How do you grip a surface where greasy side chains sit among charges? On the MqsR family toxin of a type II toxin-antitoxin system from Chlorobaculum parvum, our site mixes valine, leucine, methionine and proline with acidic and basic residues, across helix, strand and loop. Covering it means displacing water without stranding polar groups.

The target: MEKRKPHYQLEKVQGIVADRNSRPFTMTALRGGLALGLTEPVMREVVLALRRVDFYKSMTTHRDHQLWQDVYHGMTPDGVPVYIKITGFDDDRPPVIQFKAK

The starting binder, a nanobody: QVQLQESGGGLVQTGGSLRLSCKASGRTFDIVLIAWSRQAPGKQREFVASILIRSGAAYYSGSVKGRFTVSRDNAKETVYLQMNDLKPEDSAVYYCAAAESLGGKPGDERYDYWGRGTQVTVSS

Numbering runs sequentially along each chain, not by an antibody scheme. Every structure and binding verdict here comes from computation rather than experiment. Each step swaps binder residues in the baseline, the best design so far.

In CDR3, L102 rests on the target's V46 and A49 and makes backbone hydrogen bonds with A49 and M75. Does L102->I hold the target more tightly? Seemingly not; its predicted grip loosens, and no reliable pose emerges. Isoleucine branches closer to the backbone, which may be awkward for a residue whose main chain also binds.

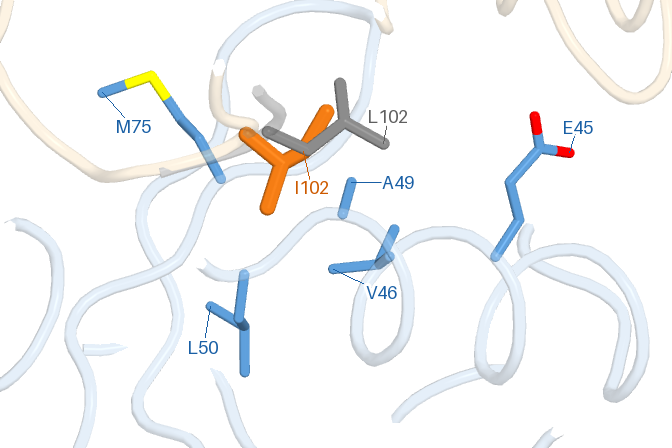
L102->I near the target's V46, A49 and M75, with the old side chain gray, the new one orange and target residues blue. The close-ups each come from a single predicted structure, whose polar contacts are dashed; only those that persist from model to model count as bonds in the text.

D30 in CDR1 has no steady partner, while L52 in CDR2 lies against the target's V42, E45 and P77. Does D30->Y + L52->I retain, exceed or fall short of the baseline's binding? It is predicted to fall far short, with no dependable placement. Reshaping L52 could spoil its fit, but the tyrosine may share the blame.

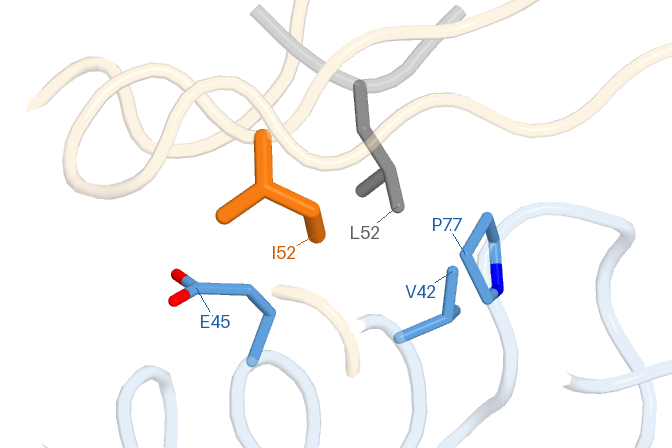
L52->I beside the target's V42, E45 and P77.

S50 in CDR2 hydrogen-bonds to the backbone of the target's P77. Would S50->G bind better or worse? Much worse, by prediction, and its position on the target becomes uncertain. Glycine has no hydroxyl, so the likely cost is that hydrogen bond.

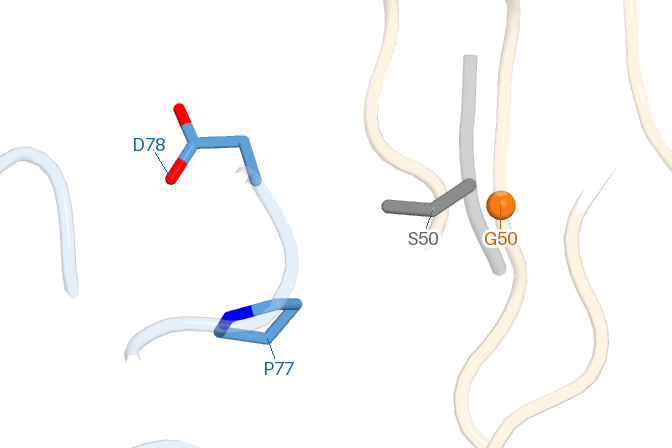
S50->G near the target's P77 and D78.

In CDR3, G103 brushes the target's L50, D54 and H73 through M75, and G104 makes a backbone hydrogen bond with H73. Does G103->N + G104->N disrupt the association? Yes, severely in the model, which finds no convincing complex. Glycine allows close approaches and unusual backbone angles, and either position might depend on that.

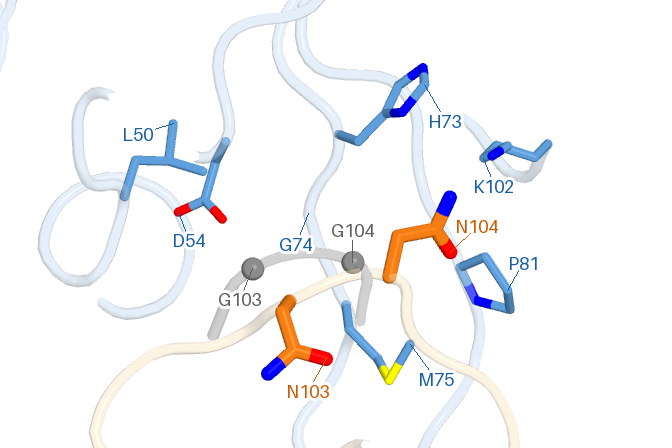
G103->N + G104->N near the target's D54, H73, G74 and M75.

G104 bonds to the target's H73, while R110, also in CDR3, leans on M75 and hydrogen-bonds to the T76 backbone. Does G104->H + R110->N strengthen the hold? No, predicted binding gets far weaker, without a trustworthy pose. Short, polar asparagine may cover methionine poorly, though the histidine's effect can't be separated out.

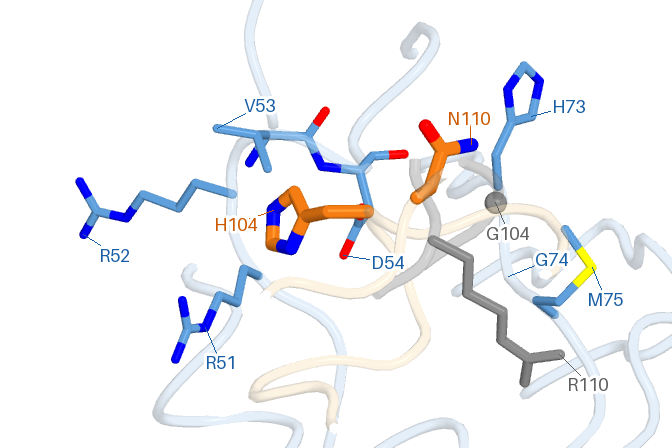
G104->H + R110->N overlaid on the baseline pose, near the target's H73, G74 and M75.

Y59 in CDR2 spreads over the target's L38, P77 and D78. Does Y59->D cling more tightly? Apparently not; the modelled grip loosens sharply and no clear docking remains. Aspartate gives up a broad aromatic face and brings negative charge toward D78, both plausible penalties.

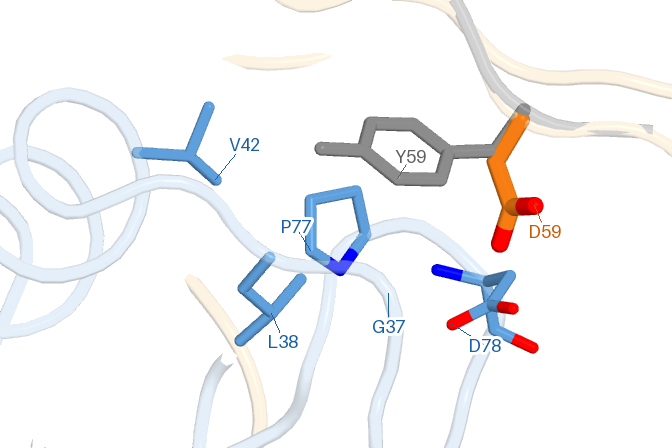
Y59->D overlaid on the baseline pose, near the target's L38, P77 and D78.

S55 in CDR2 hydrogen-bonds to the target's E45. Does S55->L match, beat or trail the baseline? It beats it by a wide predicted margin. Leucine settles against P41 and V42 on the target's helix, and the binder's neighboring R54 gains a salt bridge with E45. The likely benefit is that nonpolar surface gets covered while the glutamate finds a charged partner. S55->L joins the baseline.

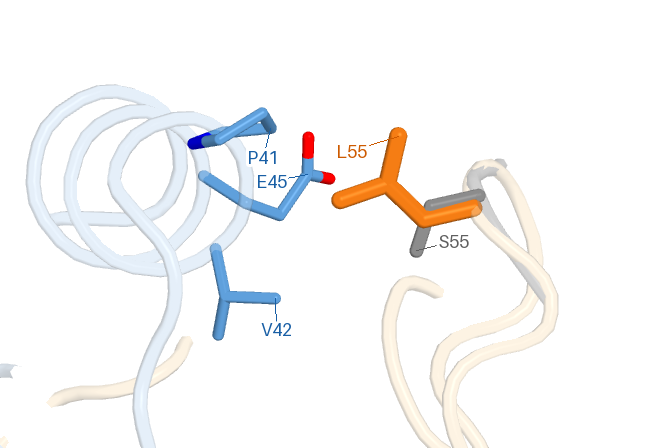
S55->L beside the target's P41, V42 and E45.

G103 grazes the target's A49, L50, D54 and H73 through M75, and G104 keeps its backbone bond to H73. Would G103->D + G104->L bind better or worse? Far worse, the prediction says, with no settled pose. Aspartate may crowd this close approach and repel the target's D54, but the leucine isn't tested alone.

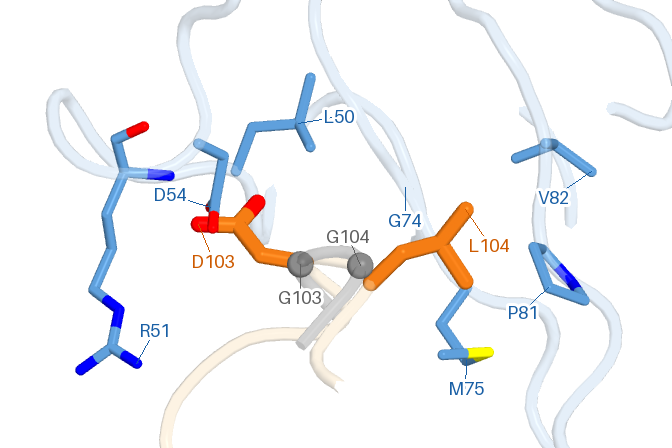
G103->D + G104->L overlaid on the baseline pose, near the target's L50, D54, G74 and M75.

Back at the binder's S50, hydrogen-bonded to the target's P77 backbone, does S50->L upset the association? Yes, the computed association suffers badly, and the binder can't be placed reliably. Leucine, like glycine, cannot supply that side-chain bond, and its bulk may add crowding.

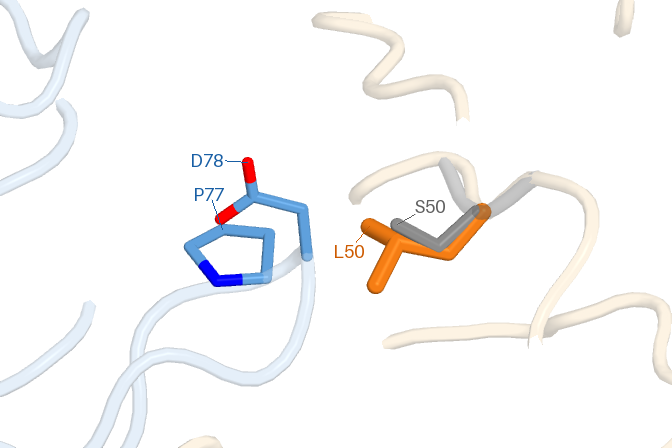
S50->L overlaid on the baseline pose, near the target's P77 and D78.

V32 in CDR1 touches the target's A49, whereas D112 in CDR3 has no consistent contact. Does V32->L + D112->A strengthen binding? No, it is expected to weaken greatly, and no firm pose appears. Leucine might be too long beside A49, or D112 might support its own loop; the contacts don't decide it.

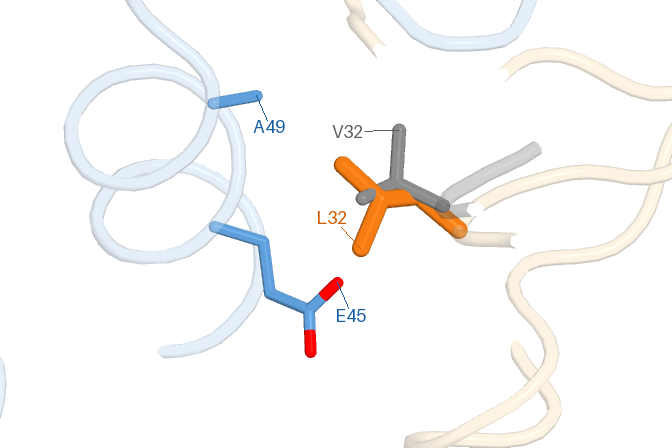
V32->L near the target's E45 and A49.

Does S50->Y, which puts a different hydroxyl on the binder residue bonded to the target's P77, give a tighter hold? Seemingly not; the predicted hold is far looser and the pose unresolved. Tyrosine carries its hydroxyl beyond a large ring, probably too far out to stand in for serine's.

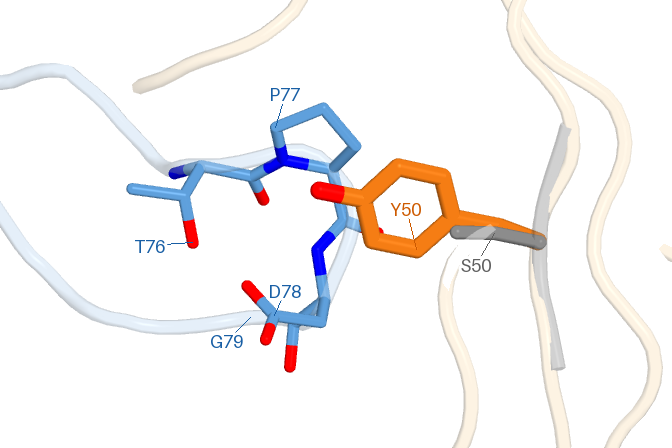
S50->Y overlaid on the baseline pose, near the target's T76, P77 and D78.

G104 meets the target's H73 through its backbone, and R110 contacts M75 and the T76 backbone. Does G104->W + R110->I keep, exceed or fall below the baseline's binding? It exceeds it in the prediction. W104 preserves the H73 bond and lies across the target's H73, G74, M75 and P81. I110 gives up the T76 bond but stays on M75, which the binder's L102 now also presses against. A fuller nonpolar cover around the methionine probably helps, though neither swap can claim the credit alone. Both enter the baseline.

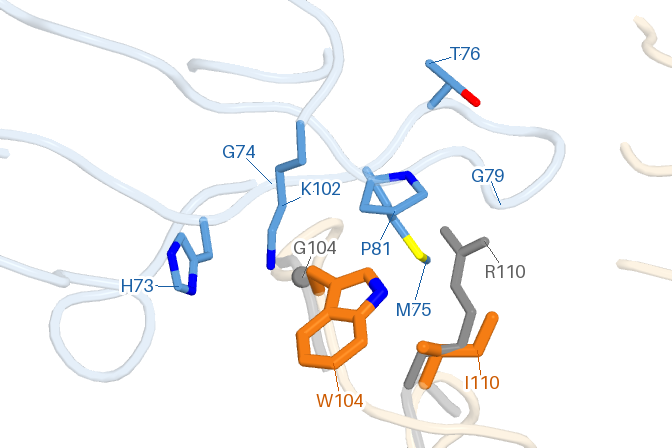
G104->W + R110->I around the target's H73, G74, M75 and P81.

G103 still skims the target between A49, D54 and the H73 strand. Would G103->A, just one added methyl, bind better or worse? Far worse, according to the model. Alanine does contact the target's D54, but the backbone hydrogen bonds from the binder's L102 to A49 and from W104 to H73 disappear. Even a methyl seems to push the loop out of alignment, which could also explain the earlier pairs that replaced this glycine.

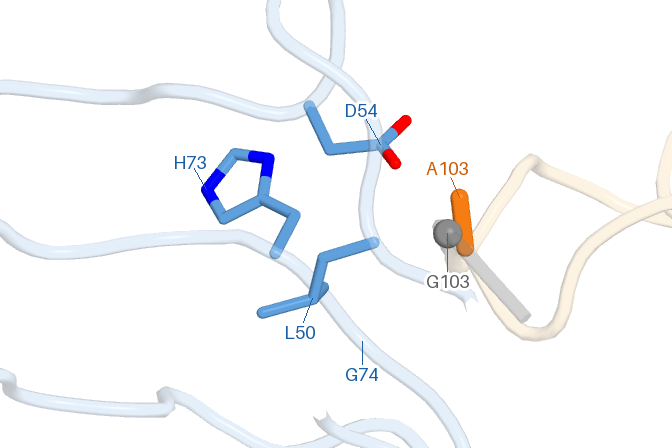
G103->A near the target's L50, D54, H73 and G74.

The binder's L52 now rests on the target's V42 and P77. Does L52->T disrupt the association? Yes, heavily by prediction, leaving no credible pose. Threonine is shorter and more polar, and it branches early like the isoleucine tried before. Spanning these two nonpolar residues may take leucine's reach and shape.

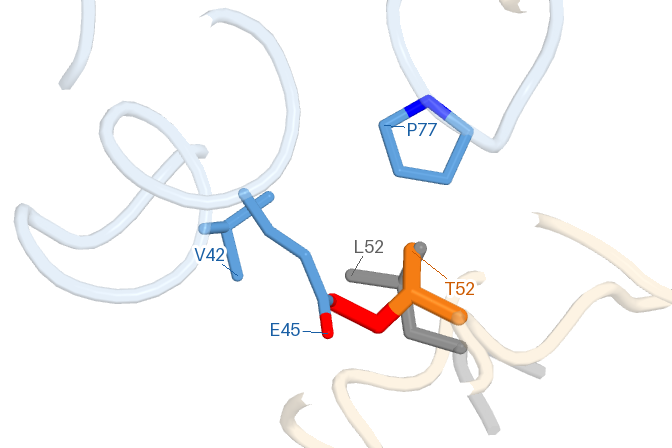
L52->T near the target's V42, E45 and P77.

L33 in CDR1 touches the target's P77, while the binder's R54 lies along E45 and salt-bridges it, despite the like charge of the target's R20 nearby. Does L33->F + R54->N strengthen the hold? No, computed binding drops steeply, with no secure placement. Neutral asparagine would ease any repulsion but forfeit the salt bridge, and phenylalanine may crowd P77. Either could be responsible.

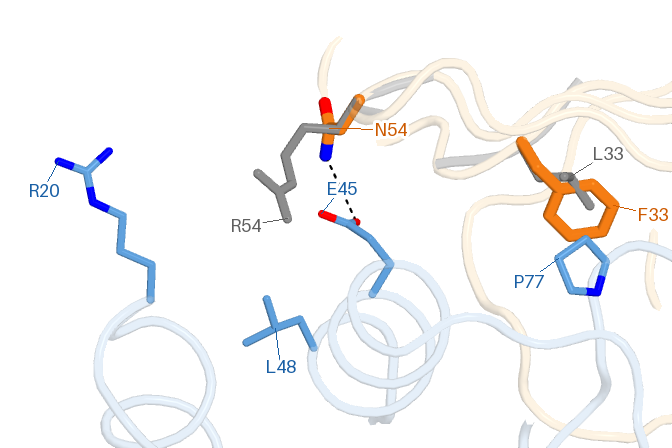
L33->F + R54->N near the target's R20, E45 and P77.

The binder's L102 nestles against the target's V46, A49 and M75, with backbone bonds to the latter two, and G103 passes close by. Does L102->R + G103->R grip more tightly? Seemingly not; the predicted grip is much weaker and the docking uncertain. This pair puts charge on a nonpolar patch and bulk where even alanine appears too large.

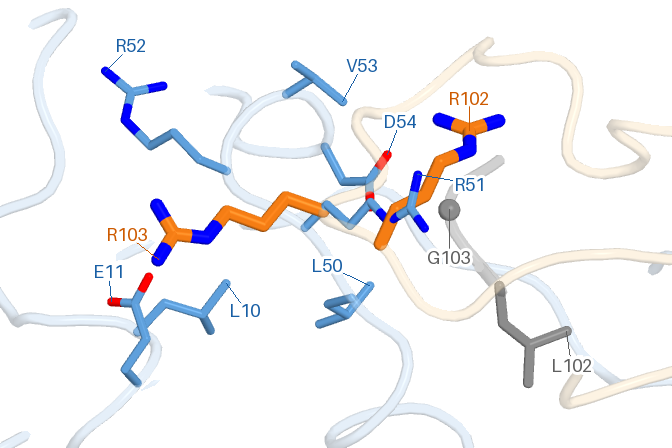
L102->R + G103->R overlaid on the baseline pose, near the target's L50, R51 and D54.

The binder's S50 bonds to the target's P77, and L55 covers P41, V42 and E45. Does S50->Y + L55->Y equal, surpass or fall short of the baseline? It falls well short in the model, with no well-defined complex. S50->Y was already costly by itself, so this says little about tyrosine at 55.

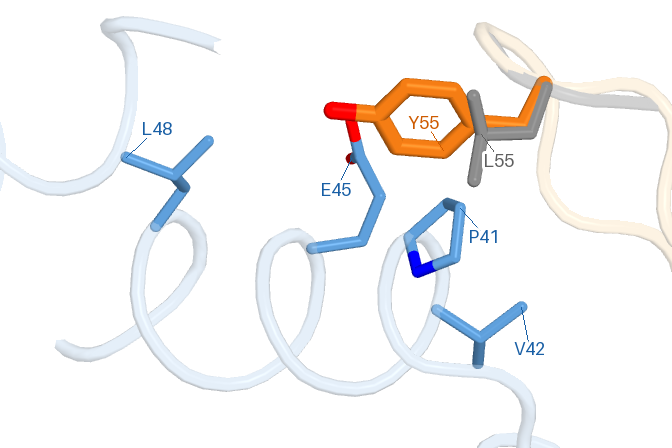
L55->Y overlaid on the baseline pose, near the target's P41, V42 and E45.

A57 in CDR2 only just reaches the target's V42, while W104 bonds to H73 and covers H73 through M75 and P81. Would A57->D + W104->F bind better or worse? The forecast is far worse, without a reliable pose. The smaller ring may cover too little, or aspartate may sit badly beside valine; this pair can't tell us which.

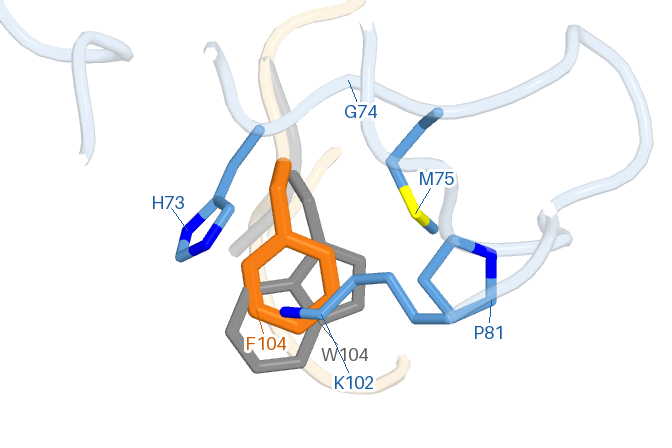
W104->F near the target's H73, G74, M75 and P81.

Does S50->I, at the binder serine that bonds to the target's P77 backbone, disturb the association? Yes, the predicted loss is large, and no convincing pose turns up. Glycine, leucine, tyrosine and isoleucine all fare poorly here, which suggests a need for a hydrogen-bonding group at short reach.

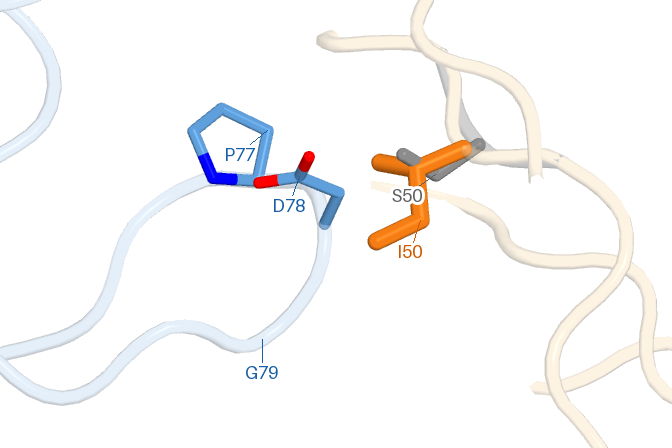
S50->I overlaid on the baseline pose, near the target's P77, D78 and G79.

The best design carries S55->L + G104->W + R110->I. It has a confidently modelled interface and is predicted to bind far better than the starting nanobody.

Its sequence: QVQLQESGGGLVQTGGSLRLSCKASGRTFDIVLIAWSRQAPGKQREFVASILIRLGAAYYSGSVKGRFTVSRDNAKETVYLQMNDLKPEDSAVYYCAAAESLGWKPGDEIYDYWGRGTQVTVSS

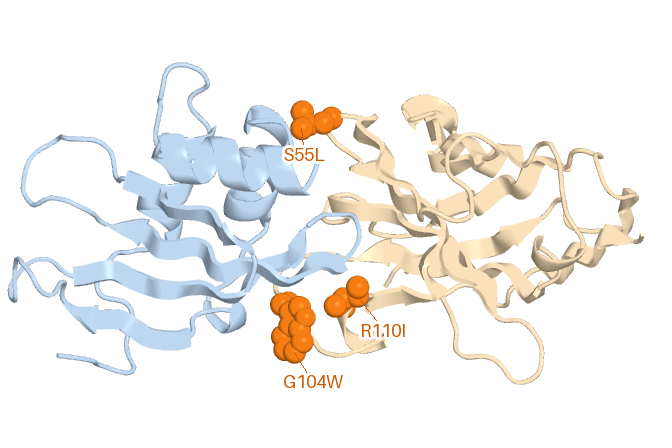
The whole final complex, with the target pale blue, the binder pale orange and side chains that differ from the start as orange spheres.

So what does this target want? The predictions favor nonpolar cover around well-placed hydrogen bonds. On the target's helix, that means binder leucines at 52, 55 and 102, covering P41, V42, V46 and A49. Around the target's M75 and P81, they favor tryptophan at 104 together with isoleucine at 110. The target's P77 loop suits a small serine at binder position 50 and an aromatic Y59, with the binder's L33 and F47 alongside. Charges pair up too, binder R54 with target E45 and binder E100 with target R51, though neither is tested alone.

The predictions also favor glycine at binder position 103, apparently so that its neighbors can make their backbone bonds to the target's A49, M75 and H73. What they discourage is any side chain there, replacing the serine at 50, trading the leucines at 52 or 102 for early-branching residues, and putting an acid at 59, next to the target's D78.